The target is a Thoeris anti-defense 2-like domain-containing protein from Eubacteriales.

Target sequence, whose residues appear without a prefix: MYIHEAVREALKKNTLIIRASAKETESDTYSAIRPTNSYDTCLLLVMKGERIDRACRWWNPTADDLMADDWTVIKE

Starting antibody Fv, numbered sequentially along its heavy (H:) and light (L:) chains: VH: EVQLVQSGAEVKKPGASVKVSCKASGYTFTRRWTHWVRQAPGQGLEWIGGIFPRFDVTKYRQKFQGRVTMTADTSTSTVYMELSSLRSEDTAVYYCARSDSYYTSSGYYWYLAVWGQGTLVTVSS VL: DVQVTQSPSSLSASVGDRVTITCRSSQSHPLYPSPSRISWYLHKPGKAPQLLIYEASKRASGVPDRFSGSGSGTDFTLTISSLQPEDFATYYCMQHYYSRATFGQGTKVEIK

Co-folded model of the target and the binder:
């Protein structure tokens, strides 16, 4: 799905969004986004397996992130 | 050694379903896209869709939406493509292929680097 | 959907000939062009397709340097500088747009 569709689903279901990606890796570490309407904007979460390893405020999307069609939702 | 090994040929009647398997070895298949491509007799290659097993994300070409389902079994490193409501024009050789991908400053790139041997599916009365 | 058209549909050539195949993609949005997201494949009956060129111009590992790709925007070219007996096959371009892809209809290169 596109990012606006994924954000809609994530706010509705209280879930995260990810690029189901192209950033293929052997590691169990990946990035996920928590959409919010707070002053922290969307949060960038560094995930390790199913746990949050770090959380950062003010996720800055690339143009590629905004145009991509491989967004999906996952549970925390 | 990276390999994709597909299931054997199938003969089906119109209206039935077929499920083709693609077993991956030599890489972490859950973190790679696997695509399905077919070639009907006398026709060109046709992209059907793909699956990213880690997050169970699928993408299908619109003309197959509602008739195709792609799944993965992580315990066997196997991807499945199921095509339902078969018609005679679905007679084709079906290939699975793994993409390789990378990012540049201009965005996301991928290509079909590794291919399975193909599976002939024949739909006839 | 992006449309991809190859030209010619078929050609006859002799060993040693220079062969040129073109691929034209439609552009679905003028502000978001689909640039060098083209790859080229060789396909022989009874065998799996084989990657030749990725990112419009980069040769895949093990592909002879007689194969070259070029082009930009909507027009792309595969060139075989000196055709060899093993090069008689059908050639396909593929364009991808994020997670989706479209093949051209193919170009059959036959022995003259």
């Amino acid at each position: 799905m596109y990012i606006h569709e994924a954000v809609r689903e994530a706010l509705k279901k209280n879930t995260l969004i990810i690029r189901a990606s192209a950033k293929e890796t052997e590691s169990d570490t990946y990035s996920a986004i928590r959409p919010t309407n707070s002053y922290d904007t969307c949060l960038l979460l560094v995930m390790k397996g199913e746990r949050i390893d770090r959380a950062c405020r003010w996720w800055n999307p690339t143009a590629d992130d905004l145009m991509a069609d491989d967004w999906t939702v996952i549970k925390e | 050694e990276v390999q994709l090994v597909q299931s054997g040929a199938e003969v089906k009647k119109p209206g039935a379903s077929v499920k083709v398997s693609c077993k991956a070895s030599g890489y972490t298949f859950t973190r790679r896209w696997t695509h399905w491509v077919r070639q009907a007799p006398g026709q060109g290659l046709e992209w059907i869709g793909g699956i990213f097993p880690r997050f169970d994300v699928t993408k299908y070409r619109q003309k197959f939406q509602g008739r195709v389902t792609m799944t993965a079994d992580t315990s066997t490193s196997t991807v499945y493509m199921e095509l339902s409501s078969l018609r005679s024009e679905d007679t084709a050789v079906y290939y699975c292929a793994r993409s390789d991908s990378y990012y540049t400053s201009s965005g996301y790139y991928w290509y079909l680097a590794v291919w399975g041997q193909g599976t002939l599916v024949t739909v006839s009365s | 959907d992006v449309q991809v058209t190859q030209s010619p549909s078929s050609l006859s050539a002799s060993v040693g000939d220079r062969v040129t195949i073109t691929c034209r993609s439609s552009q679905s949005h003028p502000l978001y062009p689909s640039p060098s997201r083209i790859s080229w494949y060789l396909h022989k009956p009874g065998k799996a397709p084989q990657l030749l060129i990725y990112e419009a111009s980069k040769r895949a590992s093990g592909v002879p340097d007689r194969f070259s790709g070029s082009g930009s925007g909507t027009d792309f070219t595969l060139t075989i500088s000196s055709l060899q007996p093993e090069d008689f096959a059908t050639y396909y371009c593929m364009q991808h747009y994020y997670s989706r892809a479209t093949f051209g209809q193919g170009t059959k290169v036959e022995i003259k």

Every structure and every effect on binding here is a computational prediction, not a measurement.

What happens if H:R31→I, L:Y98→M and L:S99→K are made together? H:R31, in CDR-H1, hydrogen-bonds to the backbone of target residues T25 and S27 and lies against T25 and E26. In CDR-L3, L:Y98 rests on M67, while L:S99 hydrogen-bonds to D69 and touches D70.

Result: Predicted affinity falls, and the starting design remains the running best. The mutant cannot be placed reliably on the target, so its contacts are unknown. Lost hydrogen bonds may contribute, but no single mutation can be blamed.

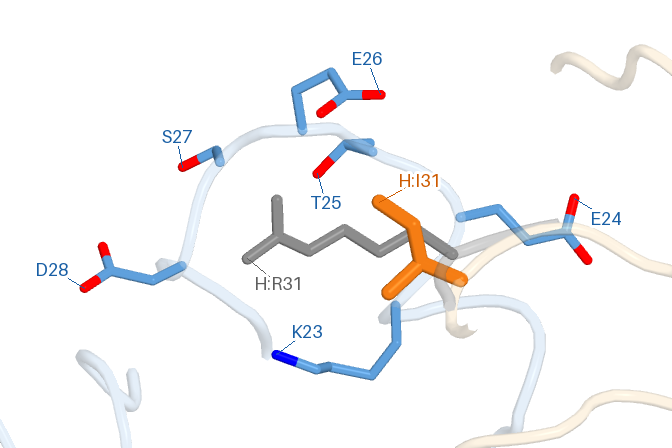
H:R31→I beside target residues K23 to D28, with the old side chain gray, the new one orange and the target blue. Each close-up shows one of several predicted models, with close polar atoms joined by dashes; the text goes by what most predictions agree on, which may be fewer bonds.

How does the pair H:R31→E and L:R100→G fare? The first reverses the charge of the arginine that holds the T25–S27 loop. The second removes a CDR-L3 arginine that forms a salt bridge with D69.

Result: The pair is computed to be unfavorable and is dropped. No dependable binding geometry emerges. Losing the bridge to D69 is a plausible cost, so this step cannot tell us how glutamate alone would behave.

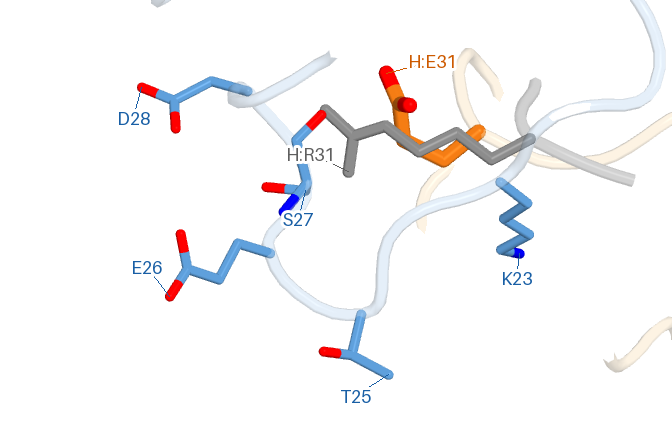
H:R31→E with target residues K23 and T25 to D28.

What does H:Y103→H do? This CDR-H3 tyrosine has no consistent contact with the target.

Result: Predicted affinity rises, and the mutation enters the running best. The histidine packs against S21, in a target helix, and hydrogen-bonds to it. Elsewhere H:K59 gains contact with D69, while H:R32 loses its packing on E24 and H:V57 its packing on A20. The smaller polar ring probably fits beside S21 more readily than tyrosine does.

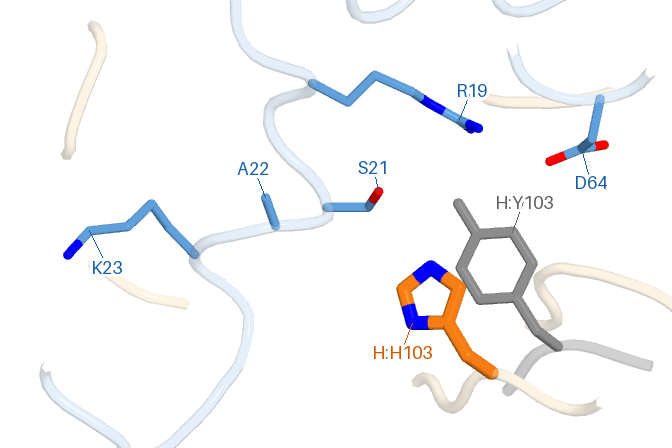
H:Y103→H with target residues R19, S21, A22, K23 and D64.

What follows from H:S101→G in the same loop? The serine hydrogen-bonds to E24.

Result: This step is computed to be unfavorable, so serine stays. The modelled complex is too uncertain to read contacts from. In this particular sequence, the loop may depend on the serine's hydroxyl or tolerate glycine's flexibility poorly.

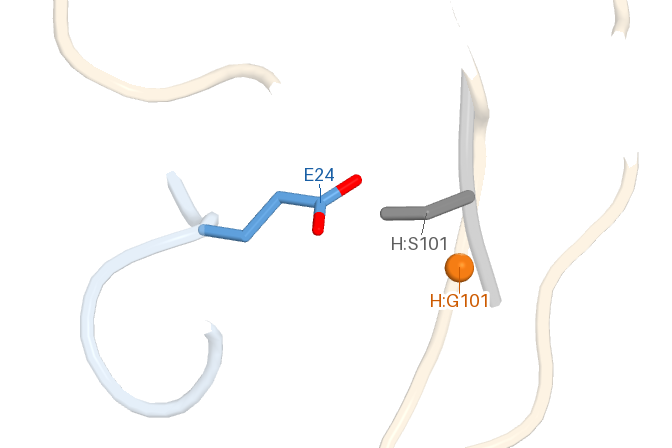
H:S101→G with target residue E24.

Where do H:Y108→I, L:Y98→S and L:S99→T take the design? H:Y108, in CDR-H3, lies against S21 and E24 and hydrogen-bonds to E24. In the running best, L:Y98 covers D64, M67 and A68 and hydrogen-bonds to D64, while L:S99 bonds to D69 through both backbone and side chain.

Result: Predicted affinity falls steeply, no trustworthy pose is found, and none of the three is kept. A tyrosine offers both a broad ring for packing and a hydroxyl that can reach a carboxylate. Giving up two is the likeliest cause, although the threonine may also matter.

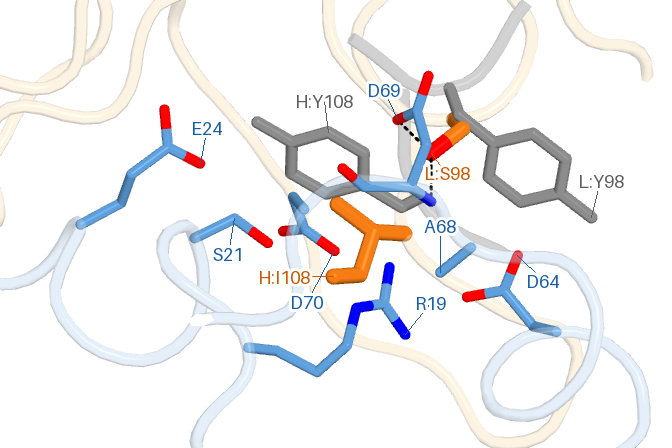
L:Y98→S and H:Y108→I with target residues including S21, E24, D64 and A68.

How does H:H103→N compare with the running best? The histidine packs and hydrogen-bonds at S21, and asparagine is also polar but has no ring.

Result: The swap is computed to be unfavorable, and histidine is retained. Asparagine only grazes S21. Since both the larger tyrosine and the smaller asparagine do worse, histidine's size and shape seem to matter more than polarity alone.

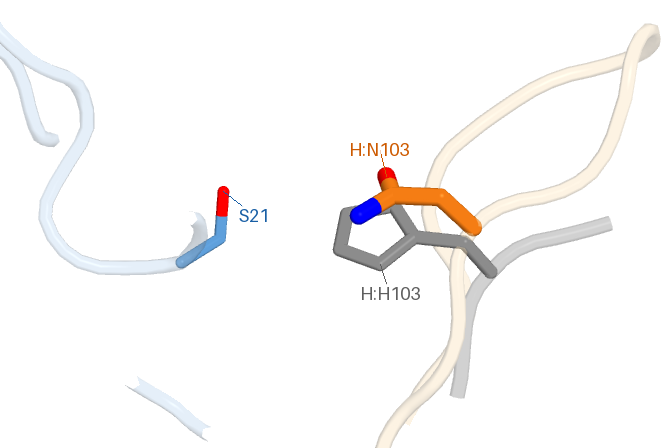
H:H103→N with target residue S21.

What is the effect of L:A60→F? This CDR-L2 alanine makes no regular contact with the target.

Result: Predicted affinity is essentially unchanged, and the running best stands. Phenylalanine does not engage the target either, probably because the position is too distant. The hydrogen bond from H:H103 to S21 disappears at no evident cost, suggesting that this bond alone does not explain the histidine's value.

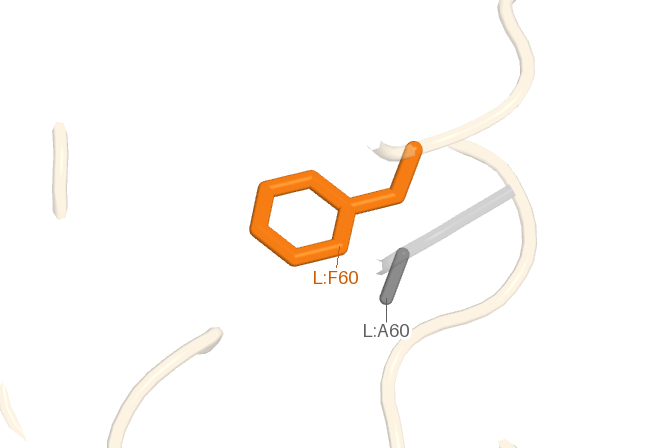
L:A60→F, with no target residue near enough to be drawn.

What comes of combining H:R31→K with L:L31→G? H:R31 now bonds to the backbone of T25, E26 and S27, but sits near the like charge of K23. L:L31, in CDR-L1, leans on A63.

Result: The combination is computed to be about neutral and is not adopted. Lysine touches K23 and keeps the backbone bond to T25, still placing two positive charges close together. Glycine gives up A63, and the bond between H:H103 and S21 is again lost. These lost contacts appear to be worth little, unless opposing effects cancel.

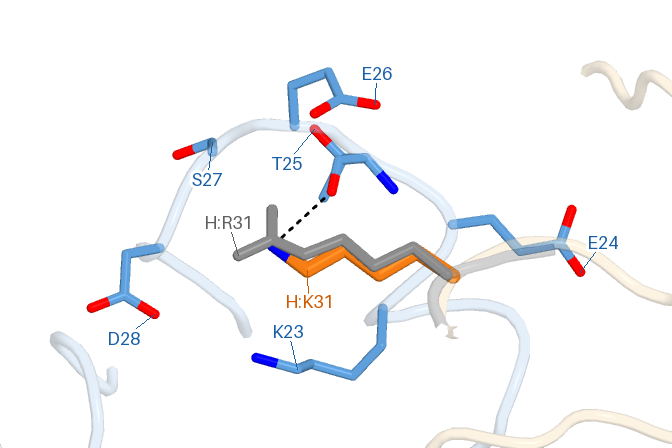
H:R31→K with target residues K23 to D28.

And what of H:R31→D together with H:K59→N? The first puts a short acid in place of the loop-binding arginine near K23. H:K59, in CDR-H2, lies against D69 and hydrogen-bonds to its backbone.

Result: Predicted affinity rises sharply, and both mutations are carried forward. H:D31 packs against K23 and forms a salt bridge with it, while H:N59 preserves the bond to the D69 backbone. H:W33 gains packing on D70, and H:V57 on A20 and D70, although H:H103 loses its bond to S21.

Turning repulsion into attraction at K23 is a likely explanation, consistent with lysine bringing no gain. Glutamate could have offered the same charge, but it is longer and came with the loss of L:R100. Neither mutation here is tested alone, so the credit cannot be divided.

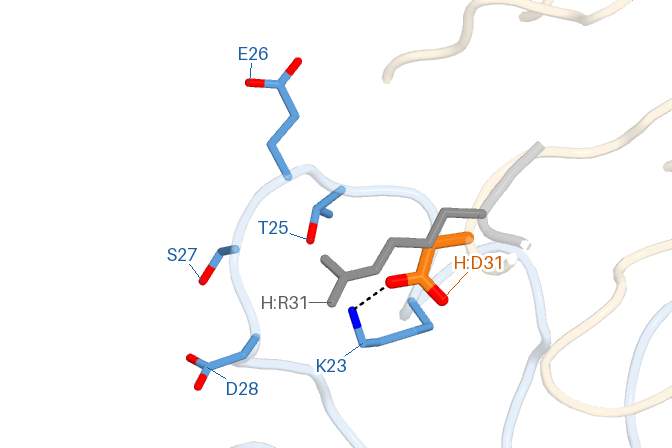
H:R31→D with target residues K23 and T25 to D28.

What does H:S101→G do in the current running best? As before, the serine hydrogen-bonds to E24.

Result: This time the mutation is computed to be favorable, and it is kept. Glycine bonds to E24 through its backbone, while H:R32 gains packing on E24 and H:H103 on S21. With H:D31 and H:N59 present, glycine's flexibility may let the loop settle against the target. The same mutation can have opposite predicted effects in different backgrounds.

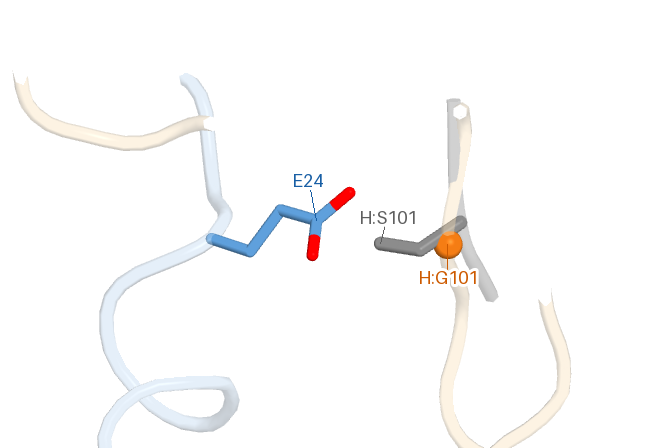
H:S101→G next to target residue E24.

How does the interface respond to H:R32→H? This CDR-H1 arginine lies along E24 and forms a salt bridge with E26.

Result: Predicted affinity falls, so arginine remains. Histidine makes only glancing contact with E24 and no salt bridge. Shorter and mostly uncharged at neutral pH, it is probably a poorer partner for this acidic loop.

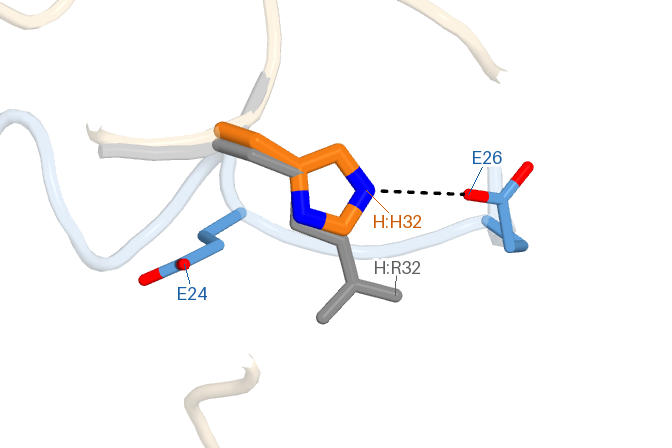
H:R32→H with target residues E24 and E26.

What about the charge reversal H:D100→R? This CDR-H3 aspartate only brushes E24.

Result: Computed affinity holds about level, and the mutation is set aside. Arginine is just as marginal a neighbor of E24. A complementary charge presumably adds little when it forms no close pair.

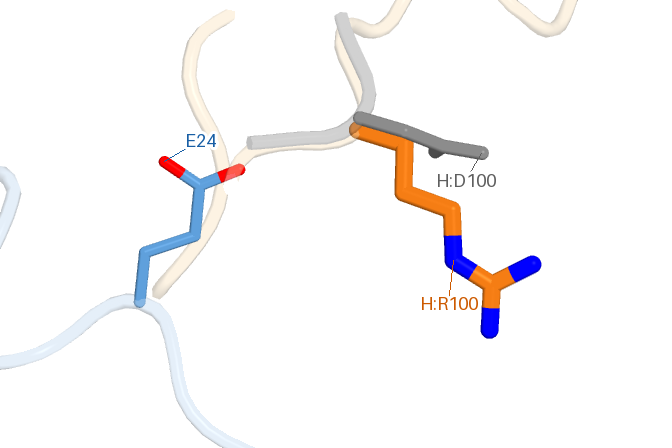
H:D100→R with target residue E24.

What happens when H:D100→R comes with L:P33→L and L:S36→H? The aspartate has only its faint contact with E24, and neither CDR-L1 residue touches the target consistently.

Result: The trio is computed to be favorable and joins the running best. H:R100 still only skims E24, and neither new light-chain residue finds a steady partner, so the contacts do not explain the gain. Because the arginine alone is neutral, the CDR-L1 changes probably contribute, perhaps through loop shape.

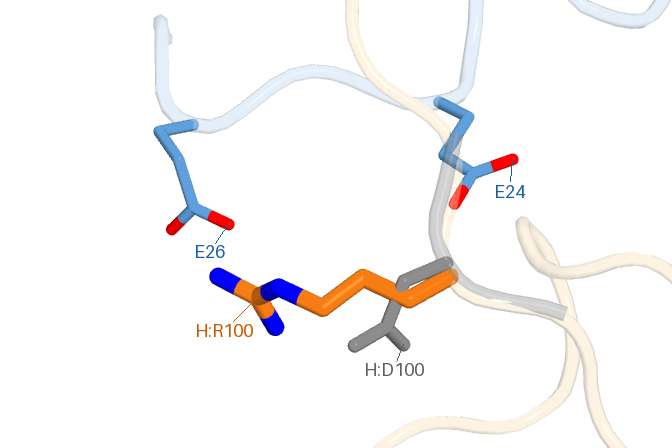
H:D100→R with target residues E24 and E26.

How do H:F52→I, H:S105→G and H:L112→I play out? H:F52, in CDR-H2, presses against A20 and K23. In CDR-H3, H:S105 just reaches T62, and H:L112 has no stable target contact.

Result: A large fall in predicted affinity leaves the running best as it is. H:I52 keeps A20 but loses K23, neither new CDR-H3 residue engages the target, and H:V57 comes away from D70. Branched isoleucine may cover the helix less well than a flat ring, though the other two mutations could share the blame.

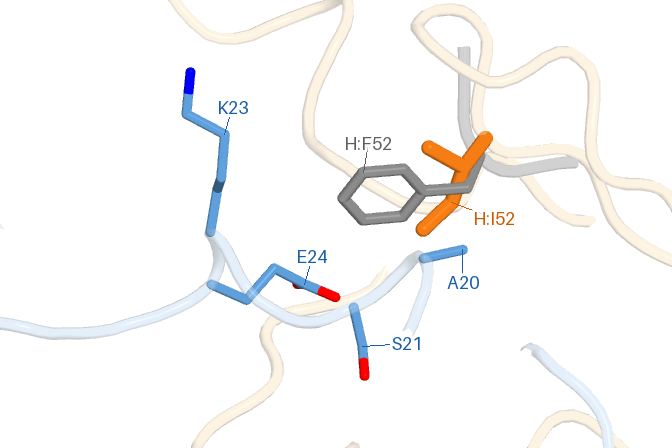
H:F52→I with target residues A20, S21, K23 and E24.

What should we expect from H:R32→N, H:W33→T and H:Y108→Q? H:R32 now packs on E24 and forms a salt bridge with it. Its neighbor H:W33 hydrogen-bonds to S21 and rests on D70. H:Y108 contacts S21 and E24, bonding to E24 through its side chain and to D64 through its backbone.

Result: The set is computed to be strongly unfavorable and is discarded. The binder's placement becomes uncertain. All three replacements can hydrogen-bond, but that probably cannot make up for two aromatic rings and a positive charge. The separate costs are unknown.

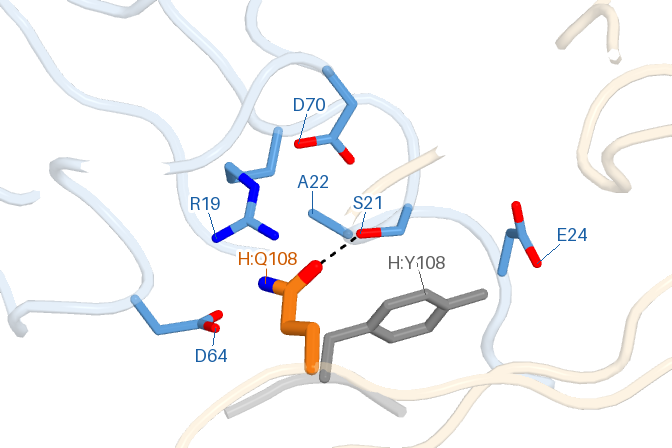
H:Y108→Q with target residues including S21, E24, D64 and D70.

What difference does H:F52→Y make? It adds one hydroxyl to the ring that sits against A20 and K23.

Result: Predicted affinity falls a long way, and phenylalanine stays. Tyrosine still packs on A20 and gains a hydrogen bond to its backbone, but loses contact with K23. The hydroxyl may shift the ring or be costly to bury. As with isoleucine here, the loss of K23 packing accompanies a large setback, suggesting a site closely fitted to phenylalanine.

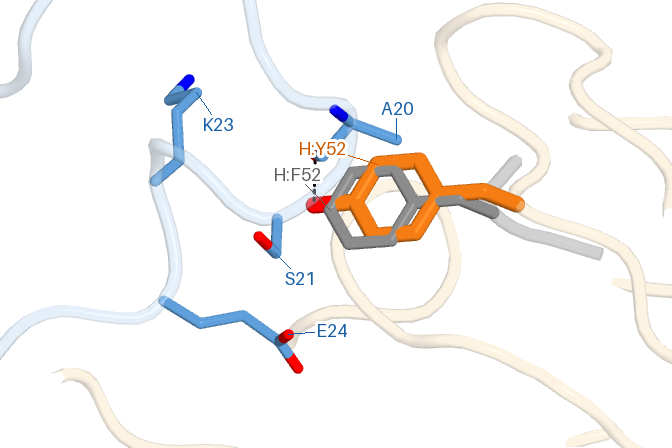
H:F52→Y with target residues A20, S21, K23 and E24.

The best design overall carries H:R31→D, H:K59→N, H:D100→R, H:S101→G, H:Y103→H, L:P33→L and L:S36→H. Its predicted affinity is far above that of the start, and its interface is modelled with confidence.

Final sequence: VH: EVQLVQSGAEVKKPGASVKVSCKASGYTFTDRWTHWVRQAPGQGLEWIGGIFPRFDVTNYRQKFQGRVTMTADTSTSTVYMELSSLRSEDTAVYYCARSRGYHTSSGYYWYLAVWGQGTLVTVSS VL: DVQVTQSPSSLSASVGDRVTITCRSSQSHPLYLSPHRISWYLHKPGKAPQLLIYEASKRASGVPDRFSGSGSGTDFTLTISSLQPEDFATYYCMQHYYSRATFGQGTKVEIK

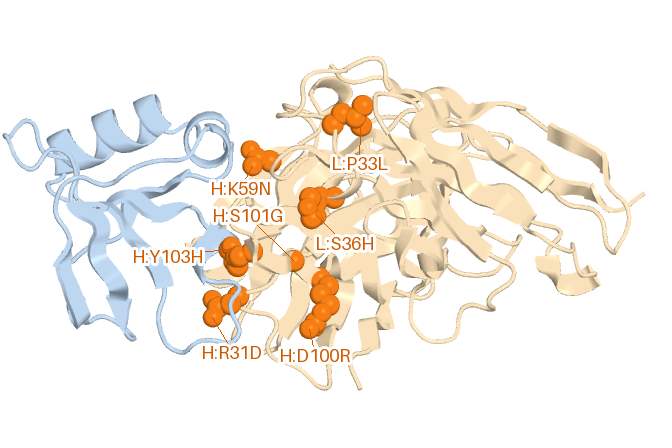
The whole final complex, with the target pale blue, the binder pale orange and the side chains that differ from the start as orange spheres.

What, then, does this target want from a binder? The predictions favor charges matched to individual neighbors: a short acid at H:31 for K23, and arginines at H:32 for E24 and at L:100 for D69. L:R37 also pairs with D64, though it is never varied.

They also favor aromatic packing around the A20–K23 helix, most clearly phenylalanine at H:52 and histidine at H:103, which finally bonds to the backbone of S21 and E24. H:W33, H:Y108 and L:Y98 extend the aromatic surface toward D64, M67 and D70, although the evidence for them comes from combined mutations. The untested H:F55 and H:V57 add nonpolar cover across I18, A20, T72 and I74. Small residues supply close hydrogen bonds: H:N59 and L:S99 to D69, and H:G101 to E24 once H:D31 and H:N59 are in place.

The predictions argue against leaving a positive charge at H:31, adding a hydroxyl at H:52, shrinking the interface rings or removing the salt-bridging arginines. An extra hydrogen bond is no guarantee of a predicted gain, especially when it comes at the expense of packing.